Fitting a nanobody to the loops of a gammaproteobacterial transporter

This site on a transporter from Gammaproteobacteria posed a mixed chemical problem. Its loops put aspartates and glutamates, which are costly to strip of water, beside aromatic rings, prolines and a run of small residues with accessible backbone. A binder had to cover the greasy parts while accommodating the polar ones.

The target sequence, possibly one domain of the protein: MERRPLFFSVLLVAGWSACTGAQAQAGGSVDEIARKLQDPGAAMVSVPFQYNYLGSAGPGGDYDNQQFKVQPVIPFVGERGKFLLRPILPYQWNEFPERRHGFGDLFVQGYYIPTHPGQERATEIGFGAAAMIDTAGHDSLGTGKYSLGPAFILVHKAGKWTLGMLGNHLWSVGGDRDRDDVVITNVQPFVAYSLPKGWAINSTSEISYNWEAASGDRWTVPLGLTASKVVPIGRMPVSFGFGGFYNVERPEYANRWTARLSVTLVFPE

The starting nanobody: EVQLVESGGGLVQAGESLRLSCAASGSSISKAIVGWYRQPPGKQREGVAAIIQGGVKWYAESVKGRFAISKANAKNTVYLQMNSLRPEDTAVYYCKVGRGSRDYWGQGTQVTVSS

Predicted structure:
């Protein structure tokens, strides 16, 4: 089984724009775009392509897994607020628990963030829903369940800092009756600092709590950093990012660390 | 707190089968990640089989197709069926129920496979 990154194979979704008036933009400030990319509530179309190398999984830490995600951000801006649709489709190359590759479960988040006309606020709060859809190609790549529940987003901007939290809670509501129920809380605190020339440093922790696991196997808590730079490539701003994470809490046999690379296509306006 | 007692080891000839049992007490293992490890003579302990979250089973390559892990929740017991045993399978076998910061191990049961 070969472990090749498939970045070249997933370019088909990059060209679609859902926003009225979105166009390729030359000459925009790379610093402003880089700052907006740190804000998960920003009304800017983007398509992150993210590669994760998931190291030291399984007994003895002898296994490594790989994951590639496509994560479009699709805003719908109205007079009283904005809606953000954030689908995430993973593709996985696992050594553990078995040598298998394929799609994982599709995860979709939707947020409504109210804003007053003509006013921007340093702190924005939004509410919505999340769903996990049983799209995995094999039992070891997904949950076998359809899950949904409430979600929230909180963003605070202060100077060069952008910080806040996303969260959701999911209950399984359908799917394979022979598979375990899903009851999971996900919380994603983040802090980012904007630097000149399109750079940013970000610490985002994708924390989860699995209510259906035995005591001691419920938490996943990564700590880590990423750095990114927005570069104009032709008329399109593109963000290149890299970083790493260490799981200070994890279920038995989960990976211990993650190396991450990302390329984000940005469609300003 | 979980206490684990392995049984079912012994001396067998190559090609024969054994079934190991691991009885757990102190709490239910129905949602726990459970596994079997072995330590061959003079070697480091290695993983053999596990049941992880979602009921997904894992096997080391050296035993895949020959060994089968299962559990019986009503008996709070984990099993390892070992078929087509080879001399290389000779080891002390340990049951493990655990999580990152705290592992619960059995005392071990000897399996010896002669030519």
């Amino acid at each position: 089984m070969e472990r090749r990154p498939l970045f070249f194979s997933v370019l088909l979704v990059a060209g679609w724009s859902a926003c009225t008036g979105a166009q390729a933009q030359a000459g925009g400030s790379v610093d402003e775009i880089a700052r907006k990319l740190q804000d998960p509530g920003a009304a800017m179309v983007s398509v992150p392509f993210q590669y994760n190398y998931l190291g030291s999984a399984g007994p003895g830490g002898d296994y490594d897994n790989q994951q590639f995600k496509v994560q479009p951000v699709i805003p719908f801006v109205g007079e009283r607020g904005k809606f953000l649709l954030r689908p995430i489709l993973p593709y996985q190359w696992n050594e553990f628990p078995e040598r298998r590759h394929g799609f994982g479960d599709l995860f979709v988040q939707g947020y409504y963030i109210p804003t007053h006309p003509g006013q921007e606020r340093a702190t924005e709060i939004g509410f919505g829903a999340a769903a996990m859809i049983d799209t995995a190609g094999h039992d070891s790549l997904g949950t076998g369940k359809y899950s949904l529940g409430p979600a929230f987003i909180l963003v605070h901007k202060a100077g060069k800092w952008t910080l806040g939290m996303l969260g959701n809670h999911l209950w399984s509501v359908g799917g394979d009756r022979d598979r375990d129920d899903v009851v999971i809380t996900n919380v994603q605190p983040f802090v980012a600092y904007s630097l000149p020339k399109g750079w940013a440093i970000n610490s985002t922790s994708e924390i989860s709590y699995n209510w259906e696991a035995a005591s001691g196997d419920r938490w996943t808590v990564p700590l880590g950093l990423t750095a990114s730079k927005v570069v104009p490539i032709g008329r399109m701003p593109v963000s290149f990012g890299f970083g790493g994470f260490y799981n200070v809490e994890r279920p038995e046999y989960a990976n211990r660390w993650t190396a991450r690379l990302s390329v984000t296509l940005v469609f300003p306006e | 707190e979980v206490q684990l007692v392995e049984s079912g080891g012994g001396l067998v000839q190559a090609g024969e089968s054994l079934r190991l049992s691991c009885a757990a007490s102190g709490s239910s293992i129905s949602k726990a990640i459970v596994g079997w490890y072995r330590q061959p003579p003079g070697k480091q302990r290695e993983g053999v089989a596990a049941i992880i979250q979602g009921g997904v089973k894992w096997y080391a390559e050296s035993v895949k197709g020959r060994f089968a892990i299962s559990k019986a929740n009503a008996k709070n017991t984990v099993y390892l069926q070992m078929n087509s045993l080879r001399p290389e399978d000779t080891a002390v076998y340990y049951c493990k129920v655990g999580r990152g910061s705290r592992d619960y191990w059995g005392q071990g049961t000897q399996v010896t496979v002669s030519s």

Numbering is sequential along each chain, without an antibody scheme. All structures and changes in binding here were predicted, and none was measured. Every mutation was in the binder, and each trial was built on the current lead, meaning the best design up to that point.

Trial 1. A32→S/S101→Y changed a CDR1 alanine that grazed target A214 and a CDR3 serine with no lasting contact. The binder with this pair was predicted to outbind the starting design and became the current lead. S32 still only grazed A214, but Y101 lay against target G216, and binder W58 gained a hydrogen bond to target Y63. Glycine leaves backbone exposed for a ring to cover, which may have helped, though neither mutation was tested alone.

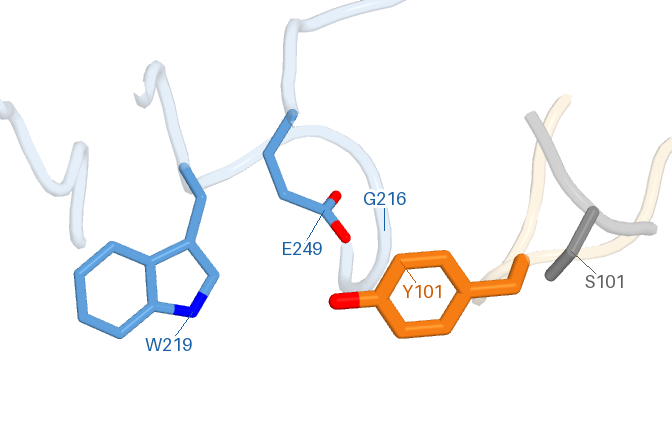
S101→Y near target G216, W219 and E249, with the old binder laid onto the new pose (old side chain gray, new one orange, target residues blue). The close-ups each come from a single predicted structure, whose polar contacts are dashed; the description keeps to bonds found in a majority of the models.

Trial 2. I33→P/W58→F altered two packing residues. CDR1's I33 rested on target D217, E252 and Y253, while CDR2's W58 sat against target P59, Y63, F96 and P97 and hydrogen-bonded to Y63. This variant was modelled as a far weaker binder than the current lead. P33 no longer reached Y253, and F58 kept its neighbours but, lacking the indole NH, lost the hydrogen bond. Either loss could have outweighed a new bond from binder Q53 to target D217.

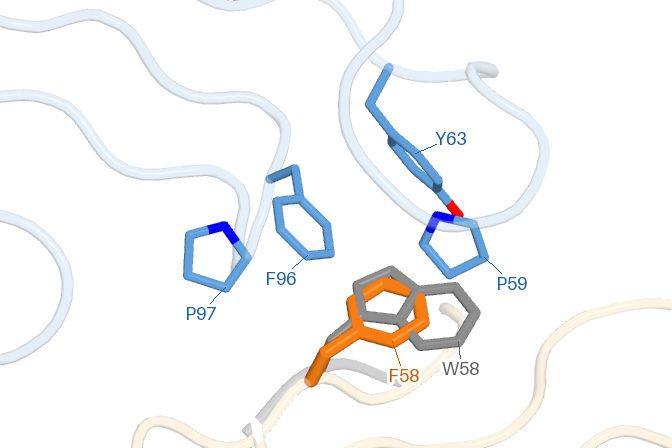
W58→F among target P59, Y63, F96 and P97.

Trial 3. S32→A/K96→G reverted the serine near target A214 and removed a CDR3 lysine salt-bridged to target E252. The variant's predicted binding fell far short of the current lead's. G96 held no contact, and binder W58's hydrogen bond and Y101's packing also disappeared. Position 32 hardly touched the target either way, so the lost charge pair was the likelier cause.

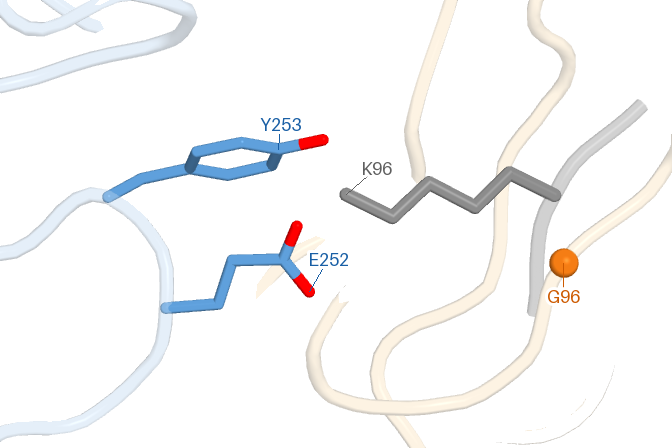
K96→G beside target E252 and Y253.

Trial 4. K31→T/G98→S/R99→K replaced a CDR1 lysine packed on target A213 and two CDR3 residues that brushed target A214 and S215, respectively. The binder with these mutations was predicted to underperform the current lead badly. T31 packed on target E212 and made a backbone hydrogen bond with A214, S98 hydrogen-bonded to target E252, and K99 stayed peripheral. Losing a positive charge near an acidic loop may have hurt, as may the loss of binder W58's bond to target Y63.

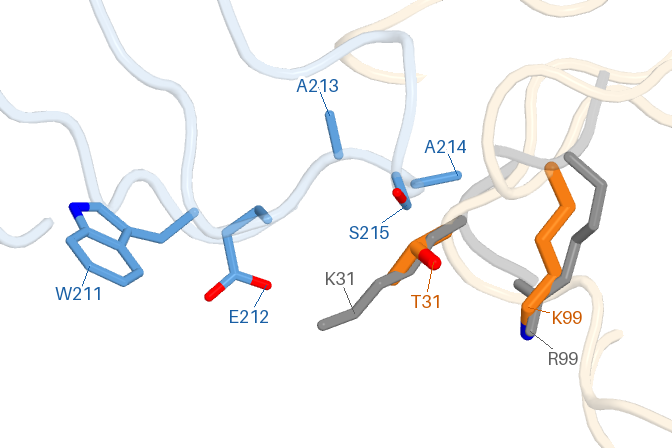
K31→T and R99→K along target W211 to S215.

Trial 5. G54→A added a methyl to a CDR2 glycine whose backbone hydrogen-bonded to target R179. This variant was a weaker binder than the current lead in the prediction. A54 lost that bond and only skimmed target R179 and D180. The turn probably needed glycine's backbone freedom or small size.

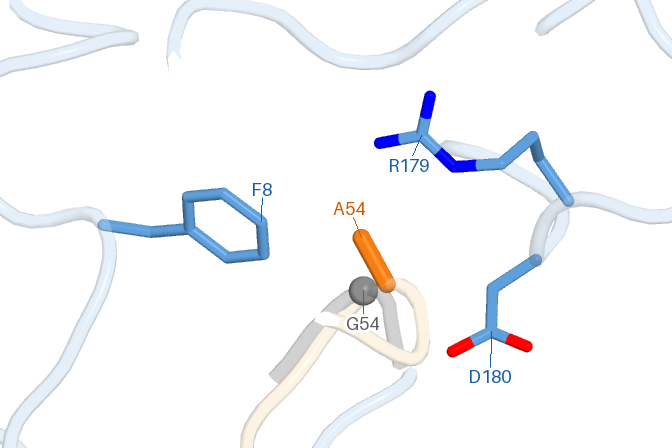
G54→A with target F8, R179 and D180.

Trial 6. I33→F/K96→T changed the isoleucine on target D217, E252 and Y253 together with the lysine paired with E252. The variant's computed binding was far below the current lead's. No reliable pose emerged, so new contacts could not be read. Crowding by the ring and loss of the salt bridge were both plausible causes.

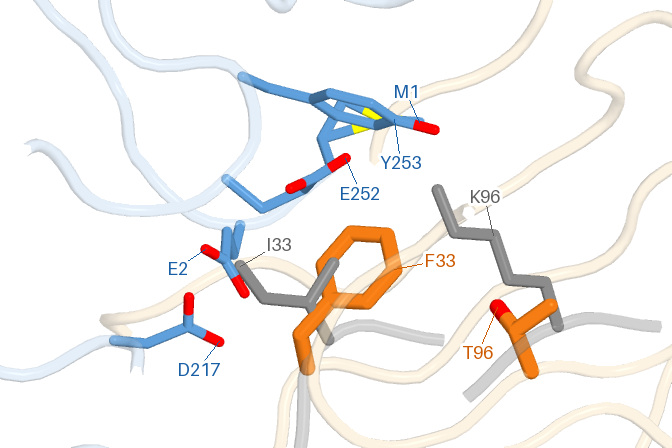
I33→F and K96→T with target M1, E2, D217, E252 and Y253.

Trial 7. I52→Y/G54→H enlarged two CDR2 residues, the isoleucine against target F96, P97 and Y253 and the glycine bonded to target R179. The binder with both rings was expected to bind far more weakly than the current lead. Its placement was uncertain, but since even alanine had been unfavorable at 54, histidine was a reasonable suspect.

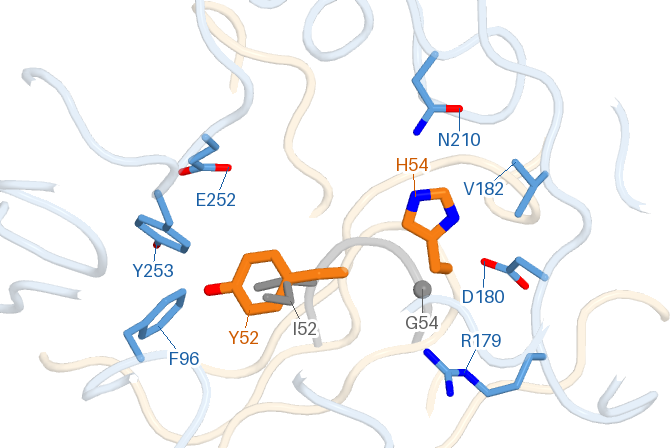
I52→Y and G54→H with target F96, R179, D180, V182, N210, E252 and Y253.

Trial 8. V56→A/G98→D/Y101→T changed a CDR2 valine on target P97 and S140, the glycine near target A214, and the tyrosine on target G216. This variant was predicted to be a weaker binder than the current lead. A56 kept only P97, T101 scarcely reached G216, and D98 landed close to target D217 and E252. Thinner packing and repulsion between carboxylates could each have contributed.

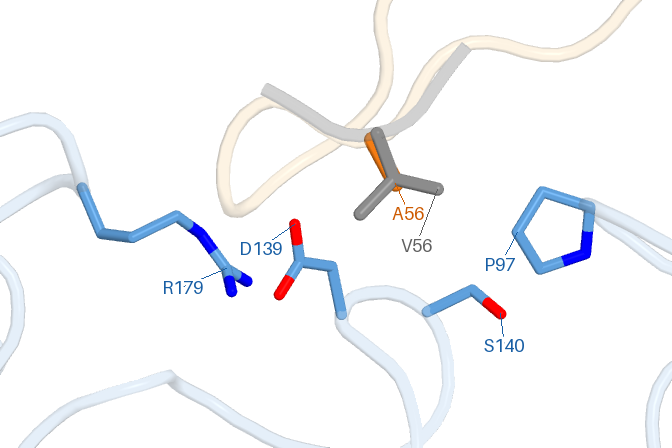
V56→A near target P97, D139, S140 and R179.

Trial 9. G100→A replaced a CDR3 glycine that shared a backbone hydrogen bond with target S215. The variant's modelled binding underperformed the current lead's. That bond vanished, leaving A100 just touching target G216, and binder Y101's packing and W58's hydrogen bond went too. The methyl probably disturbed a loop shape that let the two backbones meet.

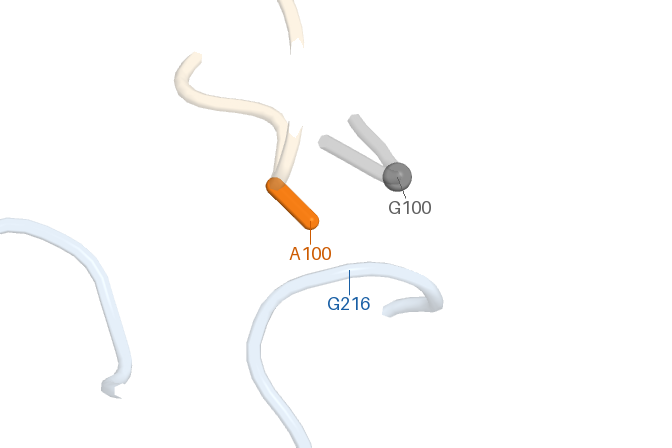
G100→A beside target G216, with the old binder laid onto the new pose.

Trial 10. K31→Y/R99→K/Y101→F changed the residues on target A213, near S215 and on G216, respectively. The binder with this trio was predicted to fall far behind the current lead. It had no trustworthy pose to explain why. As in trial 4, K31 and R99 were replaced together, so their effects could not be separated.

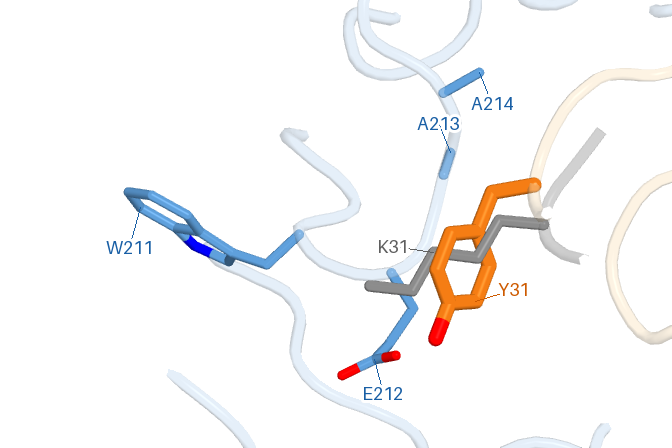
K31→Y near target W211, E212, A213 and A214.

Trial 11. I52→P put a proline where isoleucine had packed on target F96, P97 and Y253. This variant was computed to be a stronger binder than the current lead and took its place. P52 kept only F96, while binder V56 gained packing on target D139. Those contacts did not readily explain the gain, though proline might have stiffened CDR2 in a useful shape.

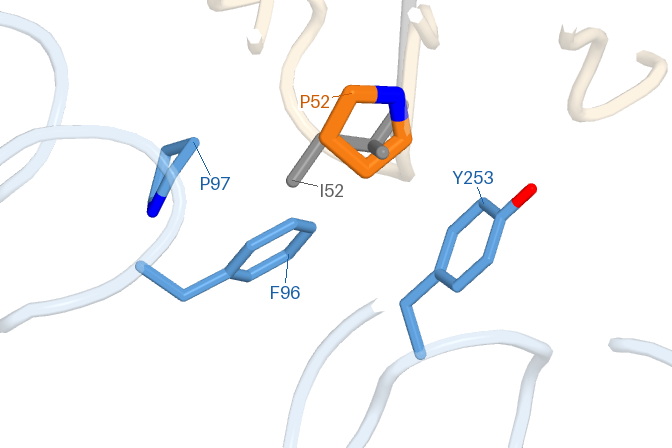
I52→P beside target F96, P97 and Y253.

Trial 12. I33→F, this time alone, replaced the isoleucine against target D217, E252 and Y253. The variant's predicted binding was much poorer than the current lead's. Again there was no dependable pose. Phenylalanine was enough to do the damage in this background, perhaps because a rigid ring could not fit the space that suited isoleucine.

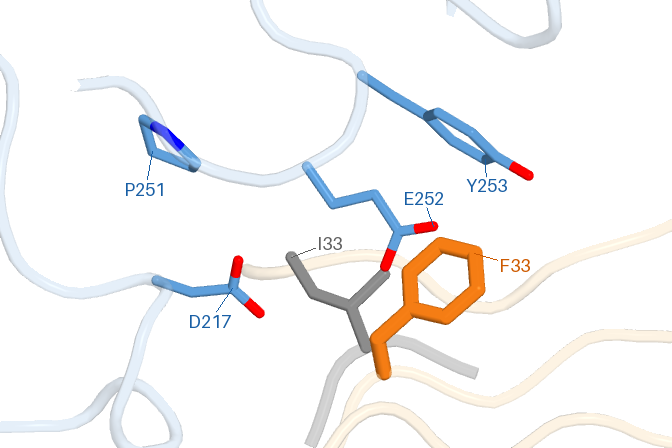
I33→F with target D217, P251, E252 and Y253.

Trial 13. Q53→K replaced a CDR2 glutamine that hydrogen-bonded to target N210 and the backbone of D217 and packed on P251. The binder with this lysine was predicted to underperform the current lead by a wide margin. It could not be placed with confidence. An amide both donates and accepts hydrogen bonds, whereas lysine's side chain only donates, so this spot probably needed matched polar geometry more than charge.

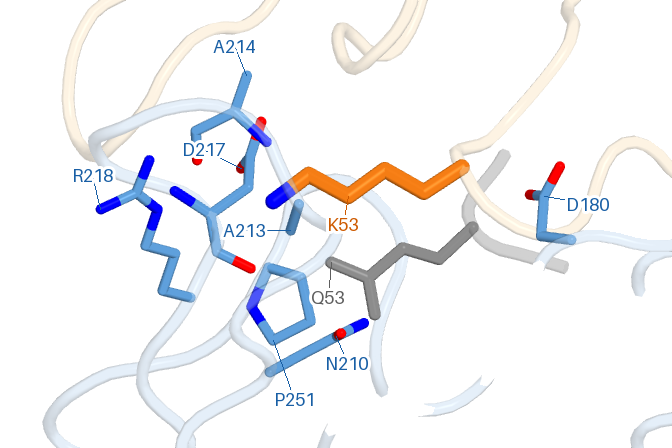
Q53→K near target D180, N210, A213, A214, D217, R218 and P251, with the variant laid onto the earlier design's pose.

Trial 14. P52→I/V56→L/G98→R changed the proline on target F96, the valine on target P97, D139 and S140, and the glycine then grazing target D217. This variant was modelled as a stronger binder and became the current lead. I52 recovered target P97 and Y253, L56 covered P97 and S140, and R98 salt-bridged to D217 while packing on target E252. Binder K31 gained packing on target E212 and A213 and G100 regained its backbone bond, although binder A50 lost contact with Y253. Arginine's fit to the acidic pair was an attractive explanation, but it was not isolated.

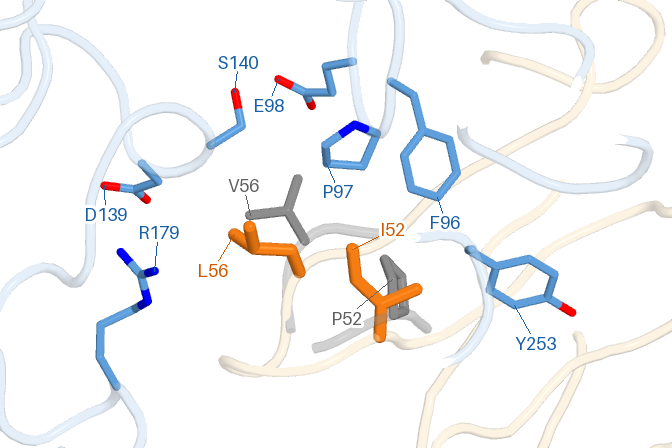
V56→L and P52→I with target F96, P97, E98, D139, S140, R179 and Y253.

Trial 15. G55→Y/L56→G/K96→R changed a CDR2 glycine whose backbone bonded to target D180, the leucine on target P97 and S140, and the lysine paired with target E252. The variant's predicted binding trailed the current lead's by a long way. Y55 lost the bond, G56 held no contact, and binder K31 lost its packing on target E212 to A214. R96 kept the salt bridge and added a hydrogen bond to target Y253, which cast more suspicion on the CDR2 mutations.

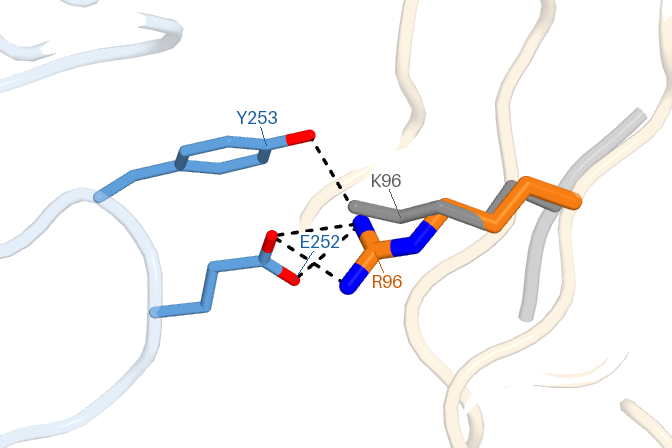
K96→R beside target E252 and Y253.

Trial 16. G54→S/Y101→F changed the glycine then skimming target R179 and D180 and the tyrosine on target G216. The binder with this pair was predicted to underperform the current lead. F101 still covered G216 and the S54 backbone bonded to D180, but binder Q53 lost its bond to target N210 and K31 its packing on target E212 and A213. A side chain at 54 may have shifted the turn, though the missing tyrosine hydroxyl could also have mattered.

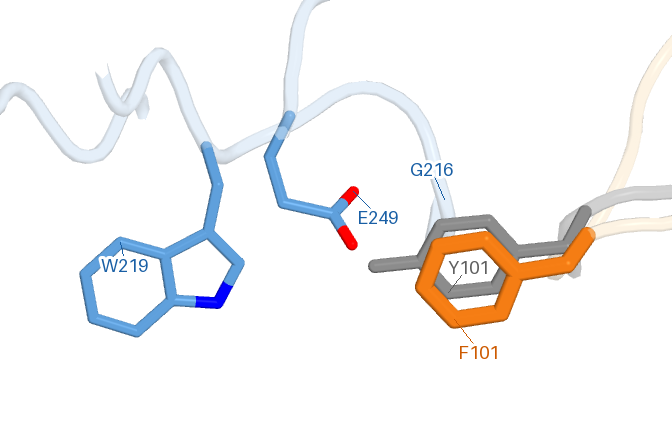
Y101→F near target G216, W219 and E249.

Trial 17. S32→M/K57→Y/K96→A changed two residues that brushed target A214 and P97, respectively, and the lysine paired with target E252. This variant was a far weaker binder than the current lead by prediction. M32 and Y57 remained marginal, A96 held no contact, and binder K31 lost its hold on target E212 to A214. Binder R98 picked up a salt bridge to E252, but that apparently could not stand in for the one from K96.

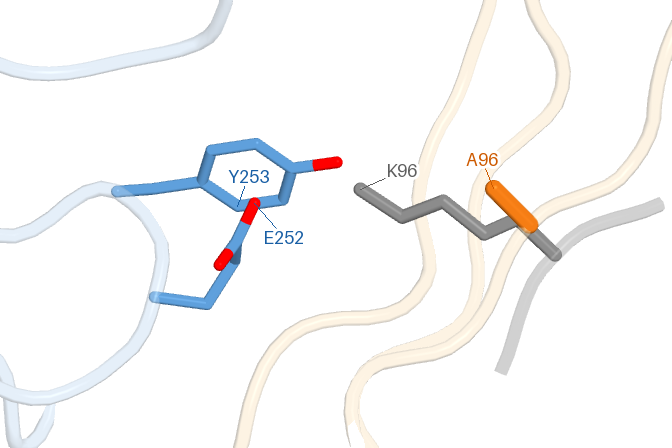
K96→A beside target E252 and Y253.

The best design came from trial 14 and carried A32→S/V56→L/G98→R/S101→Y relative to the start. It was predicted to bind far better than the starting nanobody, with a confidently modelled interface.

Its sequence: EVQLVESGGGLVQAGESLRLSCAASGSSISKSIVGWYRQPPGKQREGVAAIIQGGLKWYAESVKGRFAISKANAKNTVYLQMNSLRPEDTAVYYCKVRRGYRDYWGQGTQVTVSS

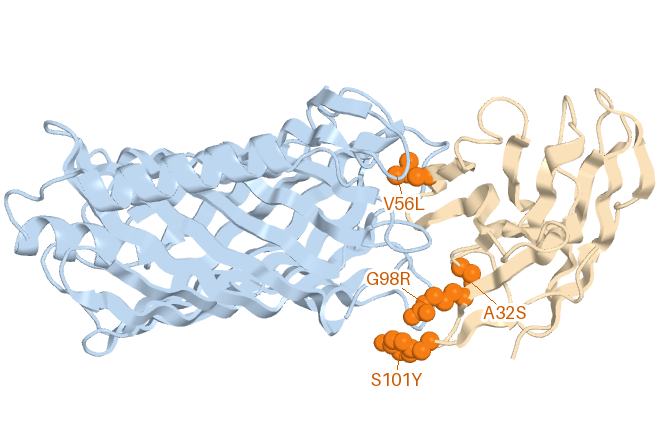
The whole final complex, with the target pale blue, the binder pale orange and the side chains that differ from the start as orange spheres.

The predictions favored positive side chains placed directly against the target's acids: binder K96 at E252, R98 at D217 and K31 at E212. Every variant without a positive charge at 96 did far worse, although each carried other mutations. Charge did not suit binder position 53, where glutamine served target N210 and the D217 backbone.

For packing, they favored binder W58 against the target's P59, Y63, F96 and P97 patch, isoleucine or proline at 52, an aliphatic side chain such as leucine at 56, and isoleucine at 33 against target Y253. A tyrosine at binder 101 covered target G216, and framework Y37 hydrogen-bonded to target Y253. The predictions also favored keeping binder glycines 54 and 100, and less certainly 55, where the loops met the target through their backbones. The clearest things to avoid were phenylalanine at 33, lysine at 53 and even a methyl at 54 or 100, with an acid at 98 a likely liability as well.